Side-chain swaps in a minibinder against a DUF4351 domain-containing protein

A binder to this site had to cover greasy side chains without stranding the polar groups around them. The surface, on a DUF4351 domain-containing protein from a Chloroflexota bacterium, was mostly helical and mixed leucines and a phenylalanine with lysines, glutamates and amides. All structures and binding effects described here were computed, not measured.

Target sequence: MLDDILSETPAYKSIERKGLEKGLEKGREEGIAMGHEEERQLRLSSLRQKLLTILENRFPKLHPLTKKLTAQITRPDVLENLMVQLALARNFNEAQEALLEMAALND

Starting binder, 69 residues: SAEEFAEKFFGKNQIVTVKKLKEKMKKIKEYFLKAFGLSEDEDSLDYLSRIATYLLDIALERGFIKIIN

Structure prediction before any mutation:
């Protein structure tokens, strides 16, 4: 009798609502973290593909080396800087030096 | 031969960092700059850079080195 009445009280419903809210918050936080890692991996893949396309058109003899080195680059900002330097490179030597410099900076 | 030069500069069965690779590529360019009597102008450096990259490609293809970072 008394236990049935207590289960319908505002305090009991408040406890149940707080448990649901906590579970939804935790699920959202985990989903955000997983989404950020997926986005980073997609960004890396896109940047590597764009870099290889640029090199194939401008400096085709660097393509094999670039493919090997950029596969090891895990920082999107390094790949982005490399893209800029390859676009500004005036010749093969400048492109090769930019590739080695940026690959060496990757942590 | 190109393979002999690749082995000379990169060795065999070597694991190299990208930083060390950068140093080796610089030494290759310096070696041929002196050997060919070239000045450090833009065309000469471009030529030497292509030679160094060609030798590196051979070293990688033949398994003389593996690059890590």

In the starting model, binder helix 2 lay along target N93 to A104, while helix 3 ran from target N91 and F92 toward L65 and K68. Each round swapped binder residues in the incumbent, the best design up to that point, and was judged against it.

Round 1 made E61→T in helix 3, where the glutamate had no steady contact with the target. The swap was predicted to preserve affinity. Threonine made no lasting contact either, and the starting design remained the incumbent.

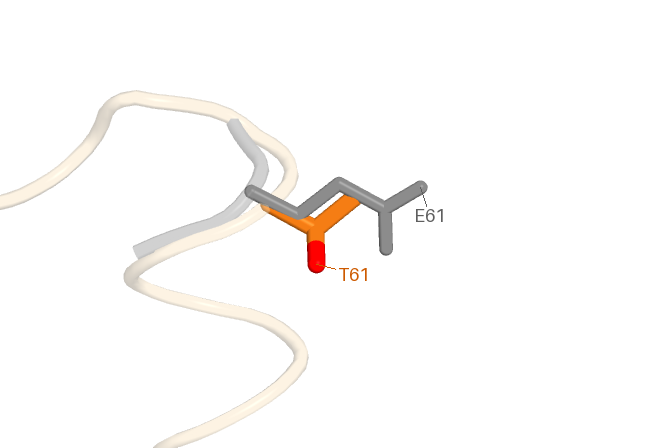
Binder E61→T, with no target residue near enough to draw; close-ups show the old side chain in gray, the new in orange and target residues in blue. The close-ups each come from a single predicted structure, whose polar contacts are dashed; the discussion ignores those that don't recur across predictions.

Round 2 made T53→E in helix 3, replacing a threonine that rested on target F92 and hydrogen-bonded to Q96. The modelled complex was less tight than the incumbent's. No reliable binding arrangement emerged, and the swap was dropped. A longer, charged side chain may have been hard to bury beside the aromatic ring.

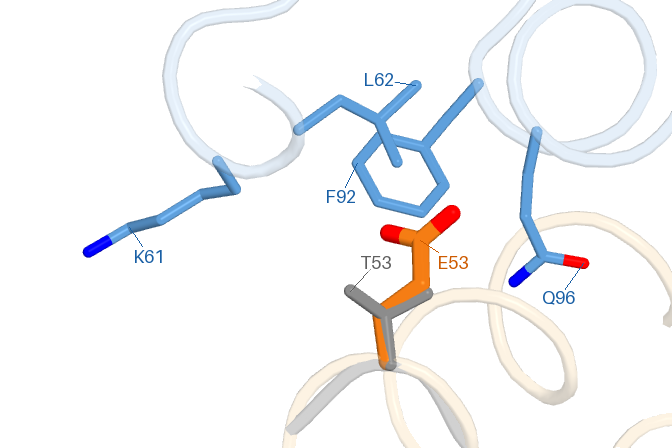
Binder T53→E, overlaid on the earlier pose, with target K61, L62, F92 and Q96.

Round 3 made D57→E at a helix 3 position that only grazed target K61 and P64. This made predicted binding essentially no different. Glutamate also brushed L65; elsewhere, binder S49 gained a hydrogen bond to target N93, and binder K22 lost its salt bridge to E101. The extra reach apparently bought little, and aspartate stayed.

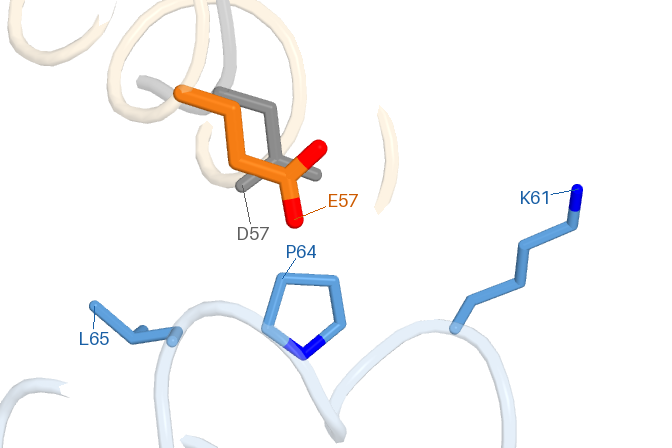
Binder D57→E with target K61, P64 and L65.

Round 4 made R50→K in helix 3, where arginine lay against target F92. The variant was expected to bind worse. Its placement was uncertain, and it was discarded. Lysine kept the positive charge but lacked the flat guanidinium group, which may have sat better against the ring.

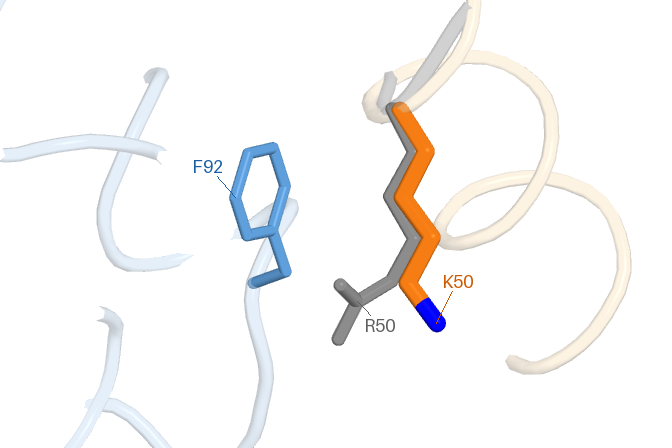
Binder R50→K, overlaid on the earlier pose, with target F92.

Round 5 made K29→R in helix 2. The lysine had hydrogen-bonded to target N93 and Q96 and formed a salt bridge with E97. With arginine, the binder was predicted to hold the target less firmly. It could not be positioned with confidence, and lysine was retained. A compact ammonium group perhaps fitted among three partners better than a broad guanidinium.

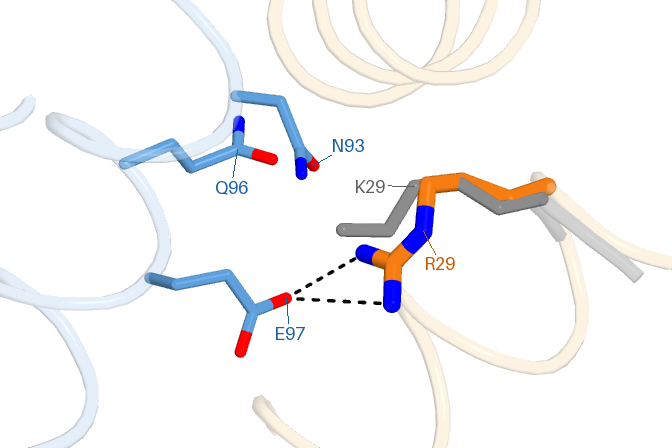
Binder K29→R with target N93, Q96 and E97.

Round 6 made E42→M in helix 3, removing a glutamate that paired with target R90 and hydrogen-bonded to N91, though it lay near the like charge of E94. The swap was predicted to reduce affinity. It gave no trustworthy pose and was set aside. Losing both polar links probably outweighed any relief from repulsion.

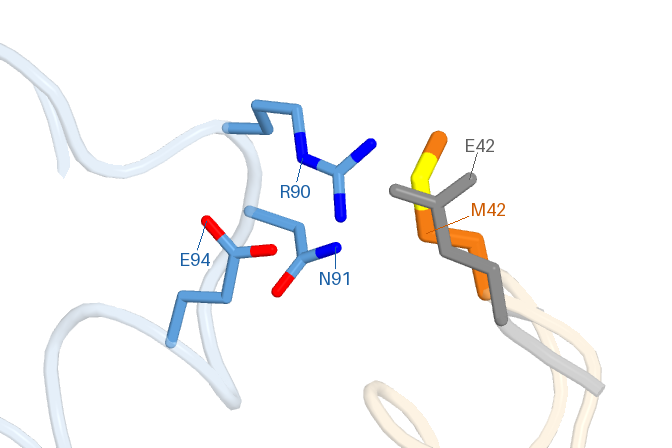
Binder E42→M with target R90, N91 and E94.

Round 7 made K22→R in helix 2, where lysine leaned on target L100 and formed a salt bridge with E101. The computed complex was weaker than the incumbent's. Its geometry was unresolved, and lysine stayed. Because charge was conserved, side-chain shape may have been responsible.

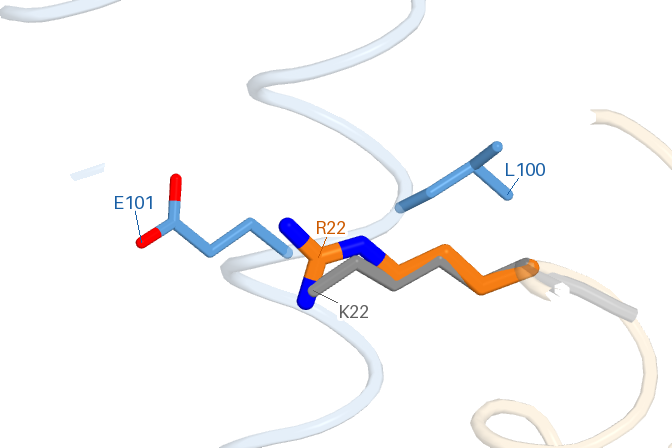
Binder K22→R with target L100 and E101.

Round 8 made R50→E, reversing the charge of the side chain lying on target F92. This made predicted binding stronger. Glutamate still touched F92 and added a salt bridge to target K61, while binder S49 gained a hydrogen bond to N93. That neighbouring lysine plausibly favored an acid over either basic residue tried here. The variant became the incumbent.

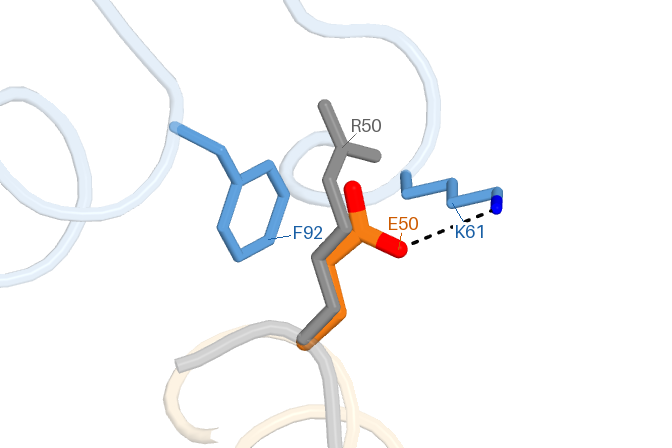
Binder R50→E with target K61 and F92.

Round 9 combined L60→I and E61→T in helix 3. The leucine had rested against target K68, and the glutamate had no steady partner. The variant was expected to bind far better. Isoleucine kept the K68 contact, which threonine just reached. Binder V18 gained contact with target L100 and M25 with Q96, while binder L21 left L100 and K22 stopped packing on E101. Binder S49 traded a backbone hydrogen bond to Q96 for one from its side chain.

These shifts suggested a resettling of the interface but did not clearly explain so large a gain. E61→T had been neutral in an earlier background and L60→I was never tried alone, so the credit belonged to the pair. Both were carried forward.

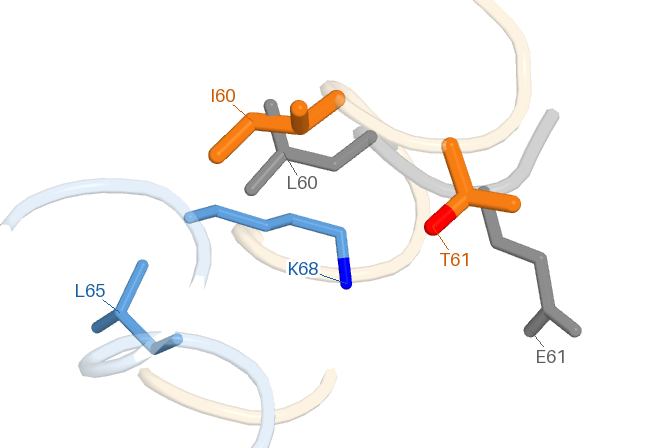
Binder L60→I and E61→T with target L65 and K68.

Round 10 combined D46→H and T53→F in helix 3. The aspartate had nestled against target N91 and F92 and hydrogen-bonded to the N93 backbone; the threonine touched L65 and F92. With both swaps, the binder was predicted to hold the target far less firmly. No dependable pose was found, and the pair was rejected. Histidine may have disrupted the backbone bond, or phenylalanine crowded a small space; the effects could not be separated.

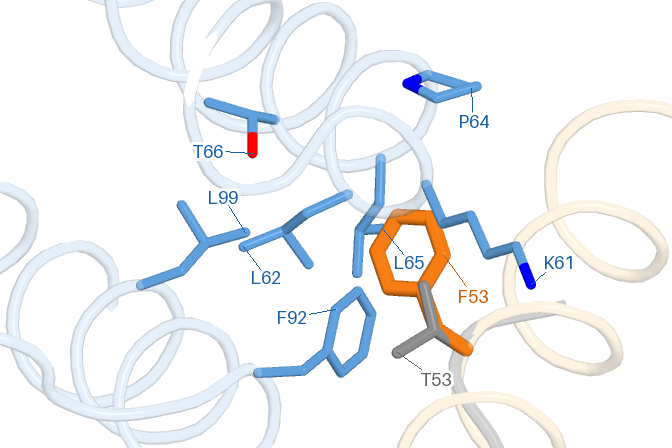
Binder T53→F, overlaid on the earlier pose, with nearby target residues including L62, L65, F92 and L99.

Round 11 combined L21→F in helix 2 with S49→N in helix 3. The leucine then had no steady contact, whereas the serine lay against target F92 and N93 and hydrogen-bonded to N93 and Q96. The pair was predicted to reduce affinity sharply. The variant lacked a convincing placement and was dropped. Both side chains had grown, and either might have pushed the helices off the target.

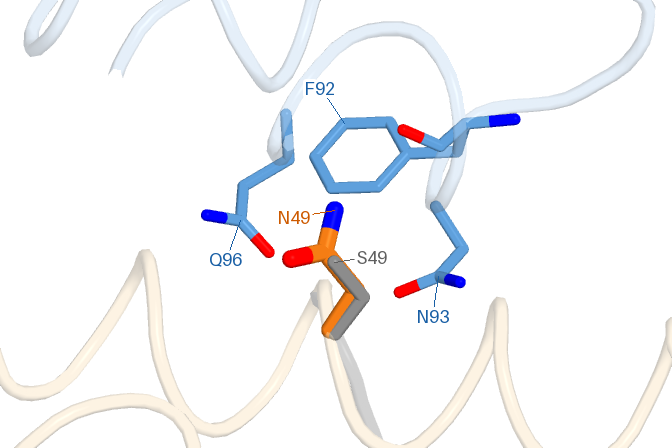
Binder S49→N, overlaid on the earlier pose, with target F92, N93 and Q96.

Round 12 made I28→V at a helix 2 position with no lasting target contact. The modelled complex was about as tight as the incumbent's. Valine likewise stayed off the interface, so one methylene seemed to matter little. Isoleucine was kept.

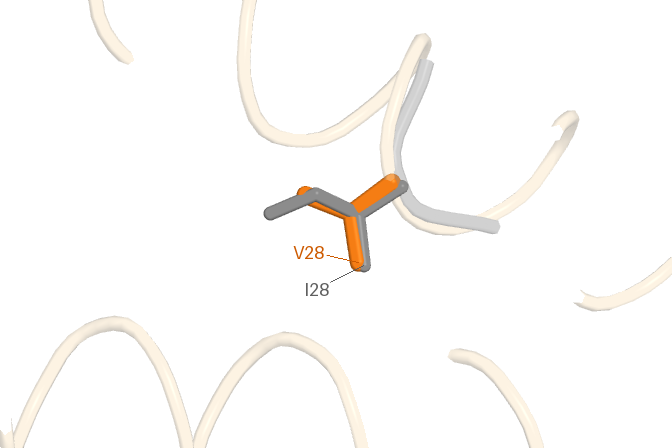
Binder I28→V, with no target residue near enough to draw.

Round 13 made E50→R, restoring the original residue in place of the glutamate that touched target F92 and paired with K61. This made predicted binding much weaker. The pose became unreliable, and glutamate stayed. Consistent with round 8, arginine presumably forfeited the salt bridge and set like charges side by side.

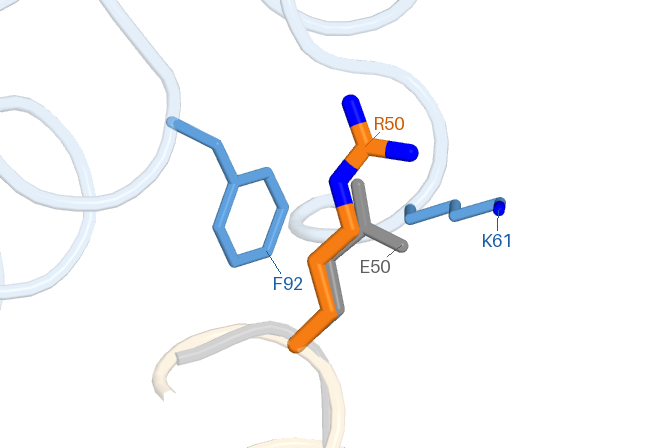
Binder E50→R, overlaid on the earlier pose, with target K61 and F92.

Round 14 made T17→H in strand 1, where threonine had no steady target partner. The variant was expected to bind better. Histidine had no partner either, but binder K19 now met target A104, and binder L21 settled on L69 and L100. Binder V18 left L100, K22 lost its salt bridge to E101, and S49 lost its bond to Q96. Any benefit was probably indirect, perhaps through the seating of the adjacent helix 2. This variant became the incumbent.

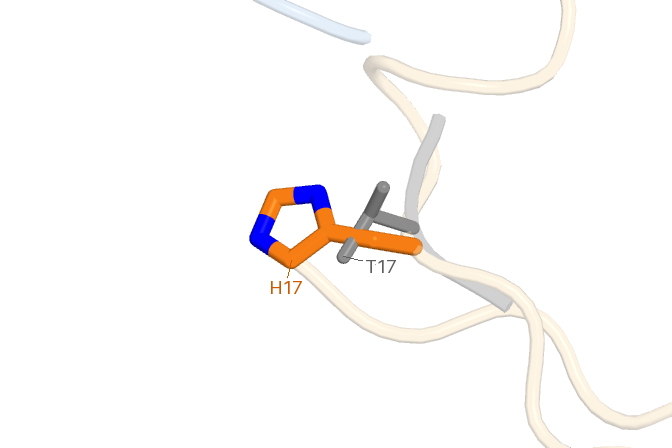
Binder T17→H, with no target residue near enough to draw.

Round 15 combined L21→A in helix 2 with L45→K in helix 3. L21 had bridged target L69 and L100, while L45 only skimmed N93. With these swaps, the binder was predicted to hold the target much less firmly. No credible pose resulted, and neither was kept. Alanine may have left a hydrophobic gap, although the added charge could also have contributed.

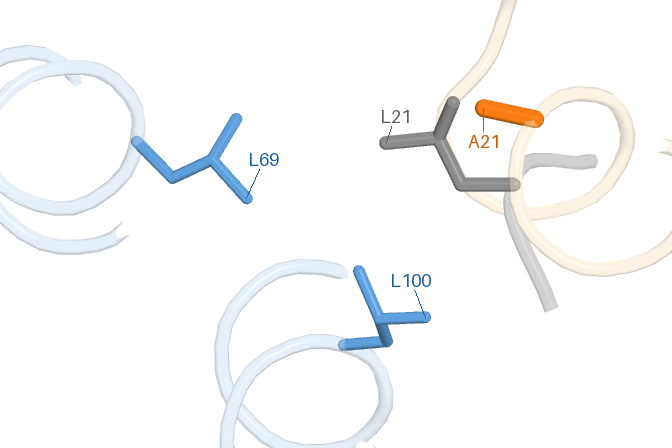
Binder L21→A, overlaid on the earlier pose, with target L69 and L100.

Round 16 made D46→E, lengthening the acid that sat against target N91 and F92 and hydrogen-bonded to the backbone of F92 and N93. The swap was predicted to reduce affinity. Glutamate kept all these contacts, and binder N69 gained a hydrogen bond to the target Q72 backbone, so the contacts did not explain the loss. Aspartate was retained.

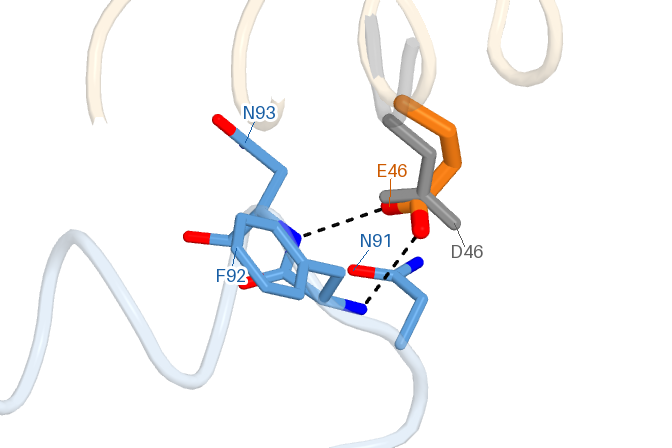
Binder D46→E with target N91, F92 and N93.

The best design overall was that of round 14, carrying T17→H, R50→E, L60→I and E61→T. Its interface was modelled with confidence, and it was predicted to bind far better than the starting design.

Final binder: SAEEFAEKFFGKNQIVHVKKLKEKMKKIKEYFLKAFGLSEDEDSLDYLSEIATYLLDIAITRGFIKIIN

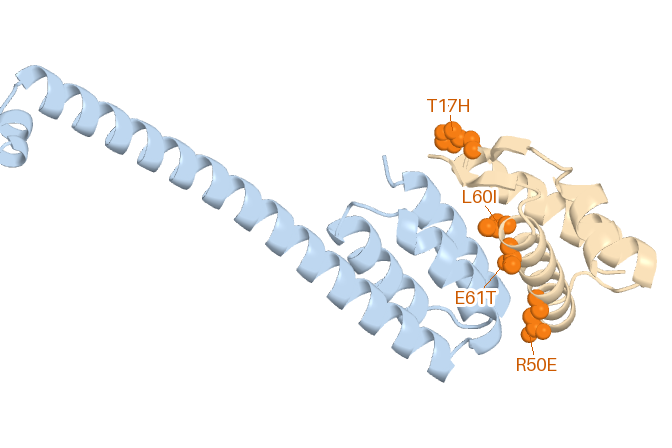
The final complex, with the target in pale blue, the binder in pale orange and side chains differing from the start as orange spheres.

The predictions favored a close fit around target F92, supplied by short side chains at binder D46, S49 and T53, and an acid at binder position 50 to meet target K61. Beside this patch, they favored lysine at binder 29 for target N93, Q96 and E97, and glutamate over methionine at binder 42, near target N91. In the final model, binder L21 and M25 covered target L100, L21 also reached L69, and T53 and L56 covered L65. Binder D57 and I60 engaged target K68 by charge and packing, respectively, and the backbone of binder I67 bonded to Q72.

The predictions also favored I60 with T61 as a pair, and histidine at binder 17 despite its lack of direct contact. They disfavored positive charge at binder 50, arginine at 22 or 29, and glutamate at 46 or 53. More tentatively, since these swaps came only in pairs, they argued against added bulk near target F92 and against a much larger or smaller residue at binder 21.